# Designing a minibinder against Acinetobacter chorismate mutase

The surface that this binder covered on Acinetobacter chorismate mutase had two neighbouring parts: a helix face bearing aromatic and aliphatic side chains, and a polar loop of histidine, glutamine and proline. The 70-residue minibinder lay against them with its first two helices and the loop between those helices.

Target sequence: MPKHLIFFCSFLFSMNIFAHTTPSPVFERINQRLALMPDVAANKYLNHQPVEVLEQEQKVLEKTLNIADAEGLDPNSVKPFIVAQMNVAKAIQYRYIADWLSEPNVQLQPDTLNNVRDHISSLTVEMMKEIAISLKMHTHHTFDEKSFMHQVQFKHFTLSDQHYLLSTLQKIELKKATPTQP

Starting binder sequence: MKLSLEELLAIFWAILSEDLKGKEADKWIKKLKKALAKGKNEEEKIEAYKEFMKEFLAYVREKRRREKKQ

Predicted structure:
Amino acid sequence: MPKHLIFFCSFLFSMNIFAHTTPSPVFERINQRLALMPDVAANKYLNHQPVEVLEQEQKVLEKTLNIADAEGLDPNSVKPFIVAQMNVAKAIQYRYIADWLSEPNVQLQPDTLNNVRDHISSLTVEMMKEIAISLKMHTHHTFDEKSFMHQVQFKHFTLSDQHYLLSTLQKIELKKATPTQP
Amino acid sequence: MKLSLEELLAIFWAILSEDLKGKEADKWIKKLKKALAKGKNEEEKIEAYKEFMKEFLAYVREKRRREKKQ
């Protein structure tokens, strides 16, 4: 009983781990948002617009924090993640623009900036909701480094960007319930 | 630590997109592309960029000065 059962249990445990390594909904939303950055960059490139617009970025930050709060996330813990997403997005946009500046002839036909921003807005709502769901499930594999580095990849999204974004994602917390006093 | 061509081009874009629009911006972008084409590798392109930026920055500084007087 002992030796054959031990090996069999060890093998089954390993297979269960692999069977549960499906893509995270949060990681998929991050990938979908990254995938919109070429169209954002192309709109800016074609219209000679700046990548960084701090006033607009502040408005996006405030709106996203309100969404996070409504989903039960602690806004103070979420803020660094939202800022990291915006900083990584700007870096990717600059890197695409640098590619296009280095090429003699570039033909770009992005979706409109309005359509792209609407899509980013929808992804943001789903991402905050999915982060809250993941934290409520309280799995000890939530946002682990190995899974993130394997699943969250995009052109011009560097290893340094991956570590930066992950570090802020891992610090997100749920709001604490206010104690009820009689 | 030396900036990469990618980083240098990001700086150009930040300045161009703040100060220039339309056909004026297109002319400077085209001029930059011609300058970079003279280089055969990244180091030569960086040197061409540096020479280009002397002219570009002089133009932007003068443009800013004229607009400040208006």
């Amino acid at each position: 009983m002992p030796k054959h059962l031990i090996f069999f249990c060890s093998f089954l445990f390993s297979m269960n781990i692999f069977a549960h390594t499906t893509p995270s909904p949060v990681f998929e939303r991050i990938n979908q948002r990254l995938a919109l950055m070429p169209d954002v960059a192309a709109n800016k490139y074609l219209n000679h617009q700046p990548v960084e617009v701090l006033e607009q970025e502040q408005k996006v930050l405030e709106k996203t924090l309100n969404i996070a709060d409504a989903e039960g996330l602690d806004p103070n813990s979420v803020k660094p993640f939202i800022v990291a997403q915006m900083n990584v997005a700007k870096a990717i946009q600059y890197r695409y623009i640098a590619d296009w500046l280095s090429e003699p002839n570039v033909q770009l036909q992005p979706d409109t900036l309005n359509n792209v921003r609407d899509h980013i807005s929808s992804l943001t709502v789903e991402m905050m909701k999915e982060i809250a769901i993941s934290l409520k499930m309280h799995t000890h594999h939530t946002f682990d480094e190995k899974s993130f580095m394997h699943q969250v990849q995009f052109k011009h999204f560097t290893l340094s960007d991956q570590h930066y974004l992950l570090s802020t994602l891992q610090k997100i917390e749920l709001k604490k319930a206010t104690p009820t006093q009689p | 630590m030396k900036l990469s061509l990618e980083e240098l081009l990001a700086i150009f874009w930040a300045i161009l997109s703040e100060d220039l629009k339309g056909k004026e911006a297109d002319k400077w972008i085209k001029k930059l592309k011609k300058a970079l084409a003279k280089g055969k590798n990244e180091e030569e392109k960086i040197e061409a960029y540096k020479e280009f930026m002397k002219e570009f920055l002089a133009y932007v500084r003068e443009k800013r000065r004229r607009e400040k007087k208006q």

In binder helix 1, L9 and F12 rested on target L101, while W13 reached between the target's helix and loop. Binder helix 2 brought A25 and D26 to target H48, I29 and L32 to target L101, and K33 to the end of the target helix.

All structures were generated by modelling, and the effects on binding were predicted from them, not measured. Each candidate was made from, and compared with, the reference: the best design so far, initially the starting binder.

## 1. L9W and W13M

With L9W and W13M, computed binding went down sharply. Binder L9 had packed against target A98 and L101. W13 had touched target Y45, H48, I97 and L101 and hydrogen-bonded to the Q49 backbone. The candidate could not be placed reliably. Methionine lacks tryptophan's broad ring and donor NH, and tryptophan may have crowded position 9, but these effects could not be separated.

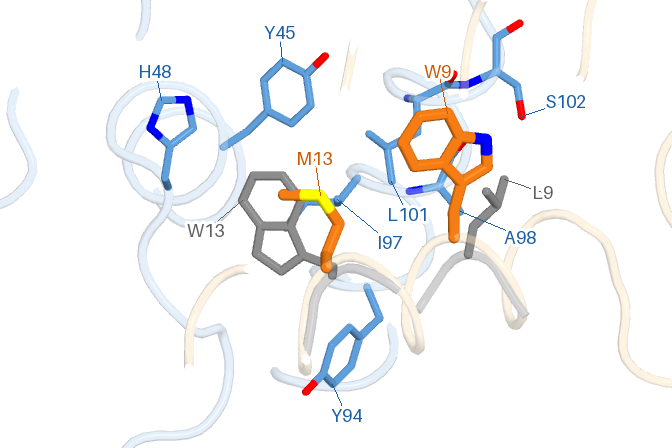
L9W and W13M laid onto the earlier pose, with old side chains in gray, new ones in orange, and target residues including Y45, I97, A98 and L101 in blue. Dashes in these pictures mark polar contacts in a single prediction; the text counts only contacts that most of the models share.

## 2. E6Q and A25E

The candidate carrying E6Q and A25E ranked lower. Binder Q6 gave up the salt bridge to target R95 and the like-charge approach to D99, packing instead on R95 and A98. E25 still met target H48, but binder K33 lost contact with target L101. Either substitution could have been responsible.

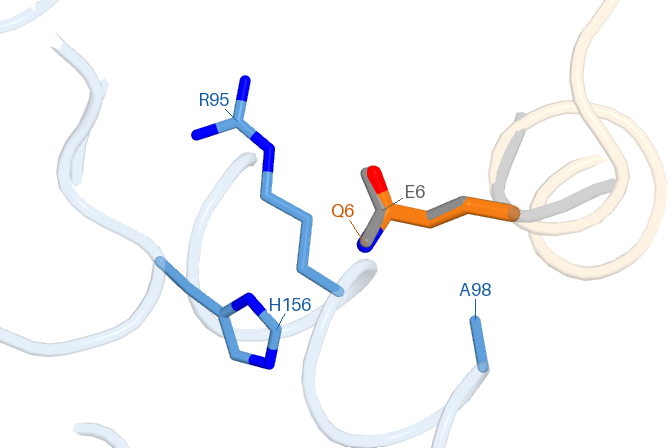
E6Q beside target R95, A98 and H156.

## 3. S17L and D26Y

S17L and D26Y made the modelled interaction much weaker. Binder L17 kept serine's contacts with target Q49 and P50 and added H48, while Y26 replaced a hydrogen bond to H48 with packing. Binder I29 now touched that histidine, A25 no longer did, and K33 left target P104. Extra bulk around H48 seemed a poor exchange for a polar bond.

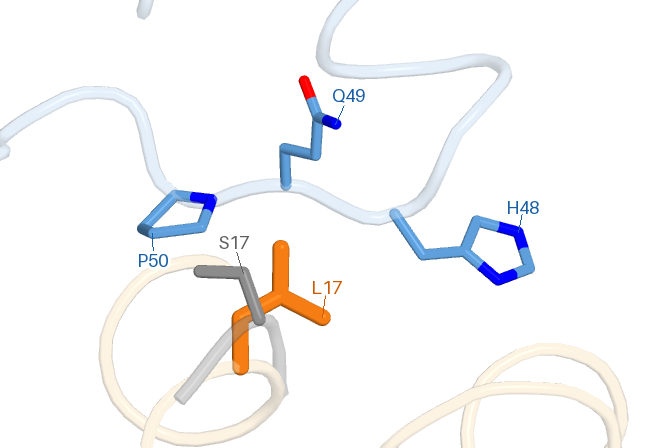
S17L beside target H48, Q49 and P50.

## 4. L9I and S17P

Computed binding fell steeply with L9I and S17P. The binder adopted a different pose, in which position 9 had left target A98 and L101, and position 17 had left target Q49 and P50. Proline lacks a backbone NH and isoleucine branches near the backbone, so either might have disturbed helix 1.

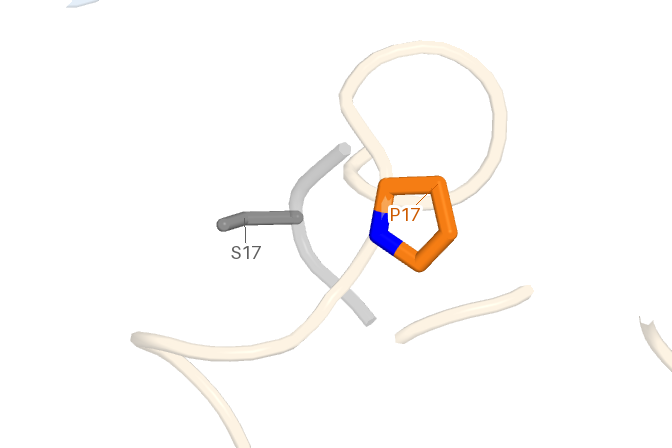
S17P with the old binder laid onto the new pose and no target residue near enough to draw.

## 5. E6Q and K68G

Pairing E6Q with K68G sent computed binding up, and this candidate became the reference. Binder Q6 again packed on target R95 and A98, without the salt bridge or the negative charge near D99. Position 68 made no lasting target contact before or after. Neutral glutamine may have suited this mixed-charge patch, although a contribution from K68G could not be excluded. The comparison made A25E the likelier liability in candidate 2.

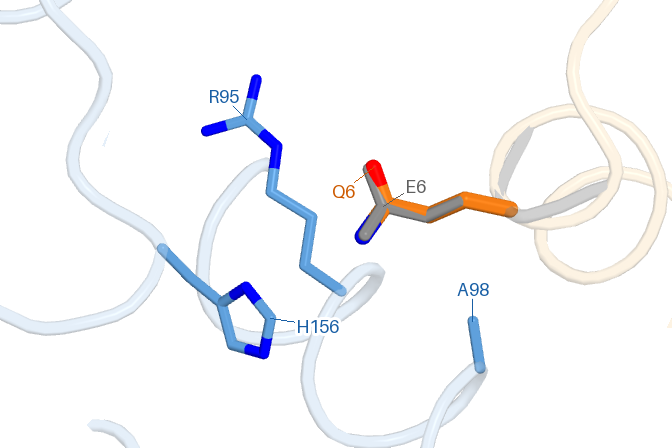
E6Q with target R95, A98 and H156.

## 6. A10R and L20E

A10R with L20E ranked far below the new reference. Binder R10 lay against target Y94 as alanine had, and loop position 20 still only grazed target H48. Binder K33 lost its packing on target L101. These small contact changes did not explain so large a drop.

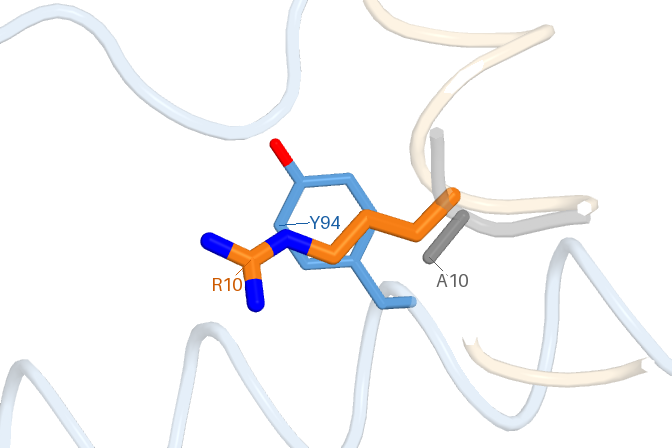
A10R beside target Y94.

## 7. G22M and L36A

The modelled interaction weakened greatly with G22M and L36A. The backbone of binder G22 had hydrogen-bonded to target H48, and L36 had brushed target L101 and S102. No dependable pose emerged. Glycine permits turns that other residues resist, so methionine may have reshaped the loop; shortening L36 could also have loosened the binder's fold.

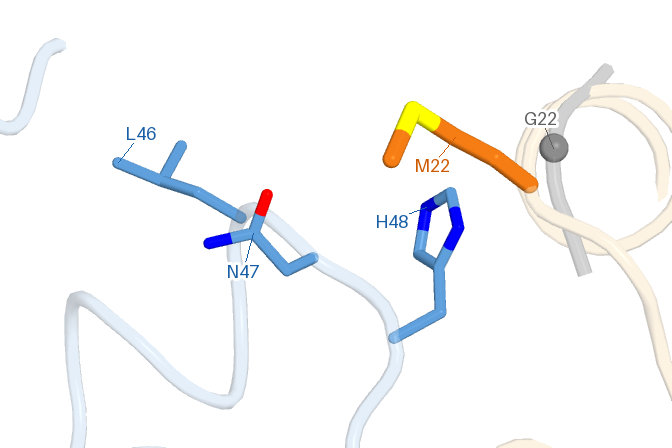
G22M laid onto the earlier pose, near target L46, N47 and H48.

## 8. F12Q and A25K

F12Q and A25K lowered computed binding by a wide margin. Binder Q12 lost phenylalanine's contact with target L101. K25 stayed against target H48 and gained a hydrogen bond to its backbone, but binder G22 lost its own bond to H48. Binder S17 and K33 also stopped packing on target Q49 and L101, respectively. The new bond apparently could not repay these losses.

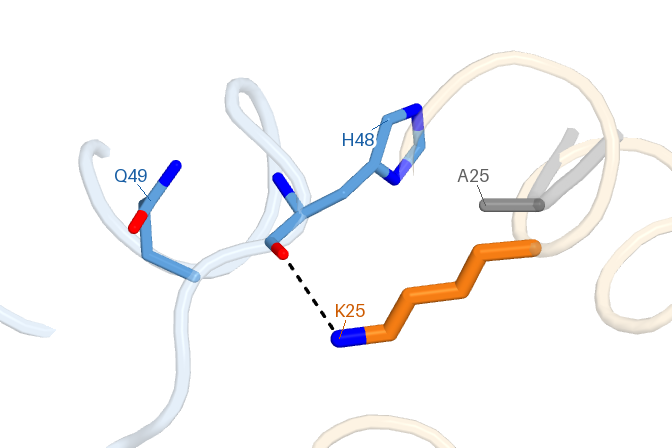
A25K beside target H48 and Q49.

## 9. A14R and K69R

With A14R and K69R, the modelled interaction got stronger, and both joined E6Q and K68G in the reference. Binder A14 had lightly touched target Y94; R14 skimmed both Y94 and E52. Position 69 had no consistent target contact in either form. Attraction between arginine and target E52 was plausible, but no salt bridge appeared, and the contacts left the gain largely unexplained.

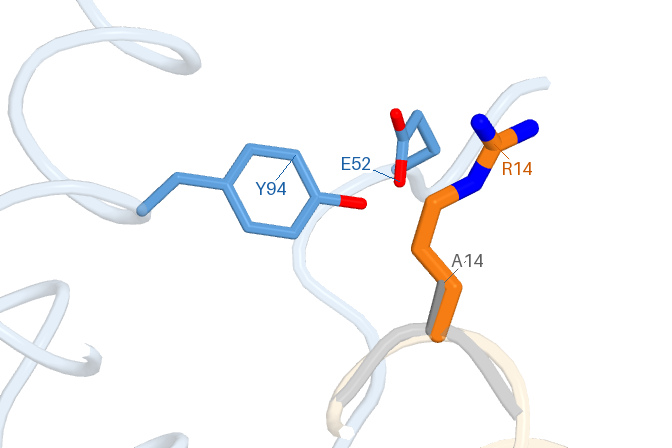
A14R beside target E52 and Y94.

## 10. L5F and Q6R

L5F and Q6R left computed binding about level, so the reference was kept. Binder position 5 remained at the fringe of target S102. R6 preserved the packing on target R95 and A98 and added a salt bridge to D99. Proximity to the positive R95 may have offset that attraction.

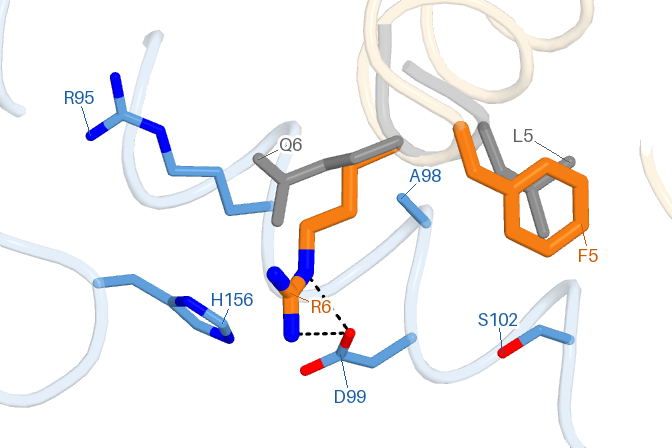
Q6R and L5F near target R95, A98, D99 and S102.

## 11. A25V and K33M

The candidate with A25V and K33M ranked much lower. Binder K33 had hydrogen-bonded to target Y45 and the backbones of W100 and E103. Methionine retained the packing on target L101 and P104 but, lacking an ammonium group, made none of those bonds. V25 still touched target H48, while binder G22 lost its bond there. Polar losses at either site could have contributed.

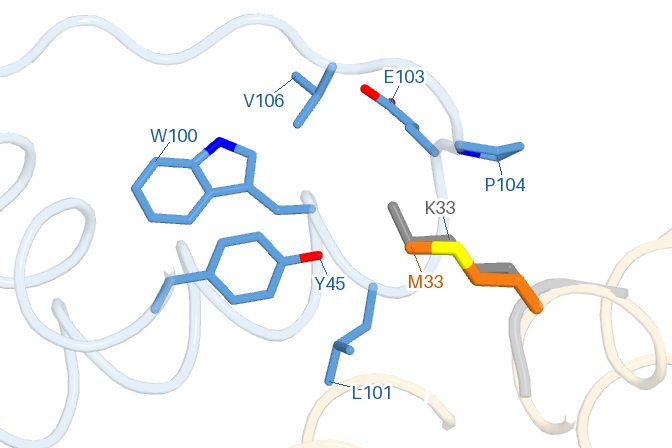
K33M among target Y45, W100, L101, E103 and P104.

## 12. A25R and I29A

Computed binding dropped heavily after A25R and I29A. Binder A25 had sat against target H48 and I29 against target L101, but the candidate's placement was too uncertain to assign new contacts. Arginine may have overfilled a tight space, while alanine offered less nonpolar surface to cover L101.

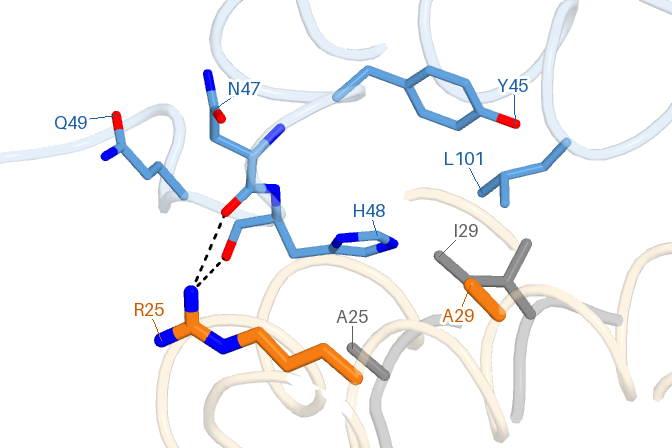
A25R and I29A near target Y45, H48 and L101.

## 13. S17N and K33R

S17N and K33R produced a far weaker modelled interaction. Binder N17 kept its packing and gained a hydrogen bond to the target Q49 backbone, and binder D26 added packing on target H48. R33 bonded to the backbones of target W100, E103 and P104, but lost lysine's bond to Y45 and its packing on P104. The geometry of the bonds may have mattered more than simply keeping a positive charge, though N17 could also have been costly.

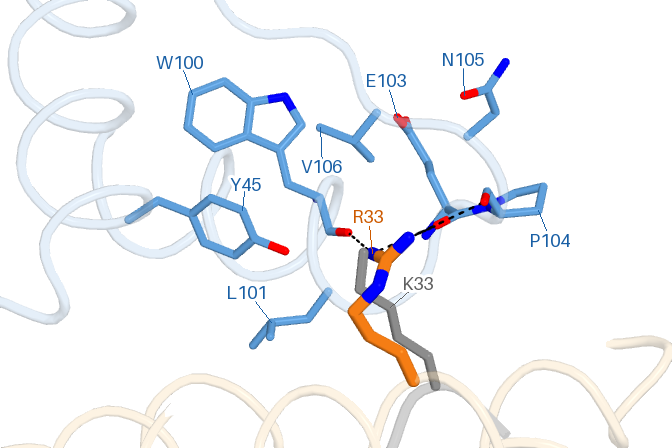
K33R among target Y45, W100, E103 and P104.

## 14. W13K and K33Y

Together, W13K and K33Y ranked far lower. In the reference, binder W13 contacted target Y45, H48, Y94, I97 and L101 and bonded to the Q49 backbone, while binder K33 linked target Y45, W100 and E103. The candidate had no trustworthy pose. Lysine probably suited the largely nonpolar site poorly, and tyrosine was unlikely to reproduce an ammonium group's bonding.

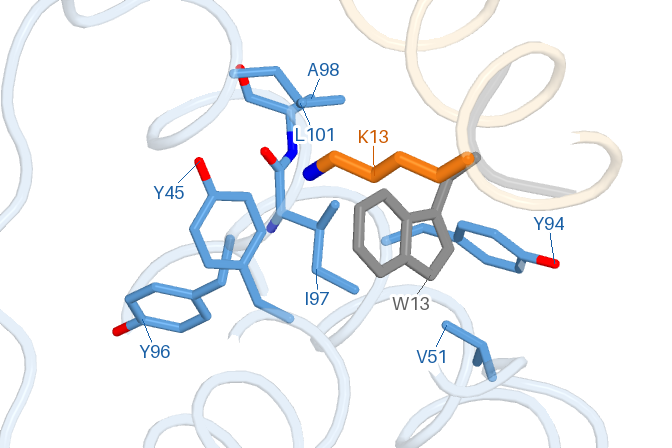
W13K laid onto the earlier pose, among target Y45, Y94, I97 and L101.

## 15. S17H and K33T

S17H and K33T drove computed binding far down. Binder H17 added packing and a backbone hydrogen bond at target H48, which gained packing from binder D26 but lost it from W13. T33 touched target P104 and bonded to the L101 backbone, yet seemed too short to reach lysine's hydrogen-bond partners.

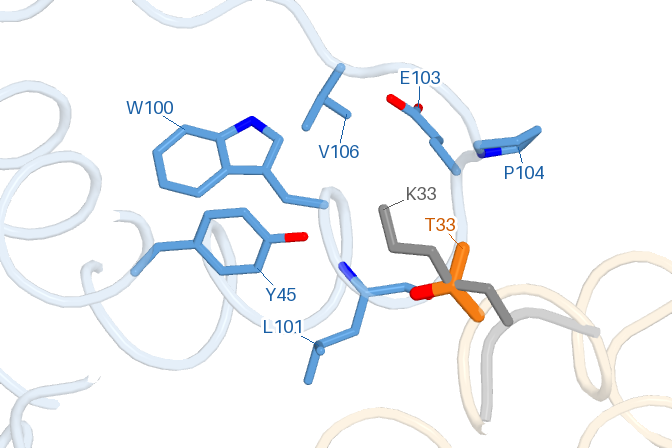
K33T among target Y45, W100, L101, E103 and P104.

## 16. K21I and L36E

The modelled interaction became much weaker with K21I and L36E. Binder K21 had only skirted target H48, and L36 target L101 and S102, yet the candidate could not be positioned with confidence. Such marginal contacts explained little. As in candidate 7, replacing L36 may have disrupted the binder's own packing.

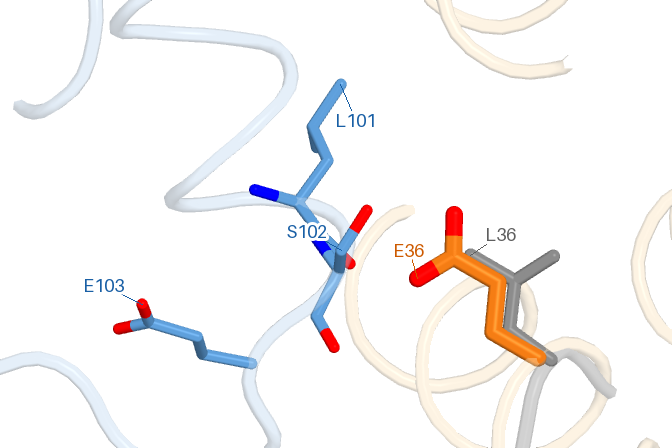
L36E laid onto the earlier pose, near target L101, S102 and E103.

## 17. Q6S and R14Q

Q6S with R14Q ranked about even with the reference and was not carried forward. The shorter binder S6 kept only a faint touch on target R95 and A98. Q14 replaced arginine's glancing contacts with packing and a hydrogen bond to target Y94. A loss and a gain may have cancelled, or both may have mattered little.

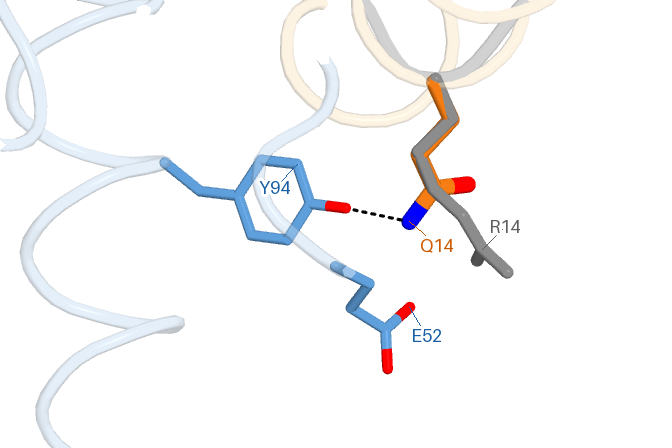
R14Q beside target E52 and Y94.

## 18. A10K and R14E

Computed binding was essentially unchanged by A10K and R14E, and the reference stood. Binder K10 maintained the contact with target Y94, and E14 packed on and hydrogen-bonded to the same tyrosine. Binder K33 lost its packing on target L101, suggesting that this loss alone had not caused earlier drops. Tolerance of K10 also cast suspicion on L20E in candidate 6, without clearing A10R.

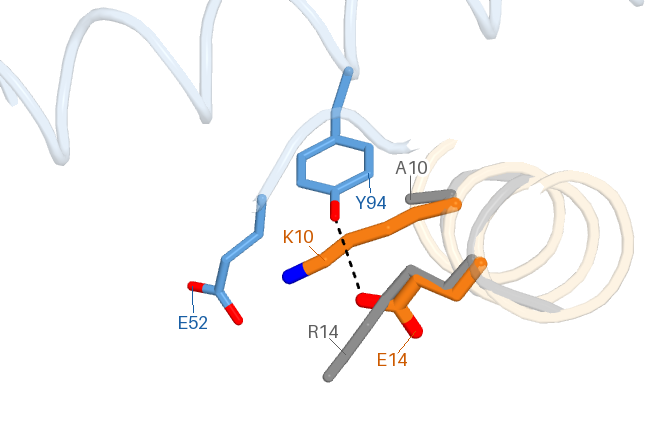
R14E and A10K beside target E52 and Y94.

## The final design

Candidate 9 was the best overall. Carrying E6Q, A14R, K68G and K69R, it ranked far higher than the start, and its interface was predicted with confidence.

Final binder sequence: MKLSLQELLAIFWRILSEDLKGKEADKWIKKLKKALAKGKNEEEKIEAYKEFMKEFLAYVREKRRREGRQ

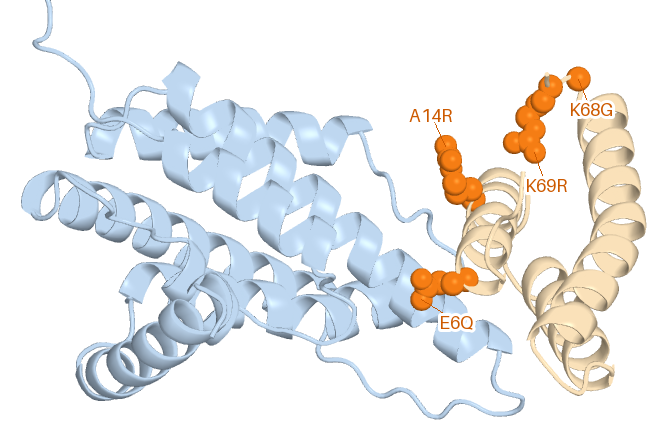
The final complex, with the target in pale blue, the binder in pale orange and side chains that differ from the start as orange spheres.

## What the predictions favored

Because substitutions came in pairs, preferences at single positions remained inferences. The predictions favored nonpolar cover for target L101, supplied by binder L9, F12, I29 and L32, and a tryptophan at binder position 13 to span the target's helix and loop. They also favored lysine at binder position 33, long enough to bond with target Y45 and the W100 and E103 backbones. Every candidate replacing it, even with arginine, ranked far lower.

Along the target loop from H48 to P50, the preferred binder residues were compact: serine at 17, glycine at 22, alanine at 25 and a hydrogen-bonding aspartate at 26. Binder positions 6 and 14 accepted varied polar side chains, with glutamine and arginine in the best design but neither apparently essential.

The changes to avoid, on these predictions, were added bulk around target H48, proline within binder helix 1, polar or undersized residues over target L101, and replacement of binder L36 despite its marginal contact. An extra hydrogen bond or salt bridge did not guarantee stronger computed binding.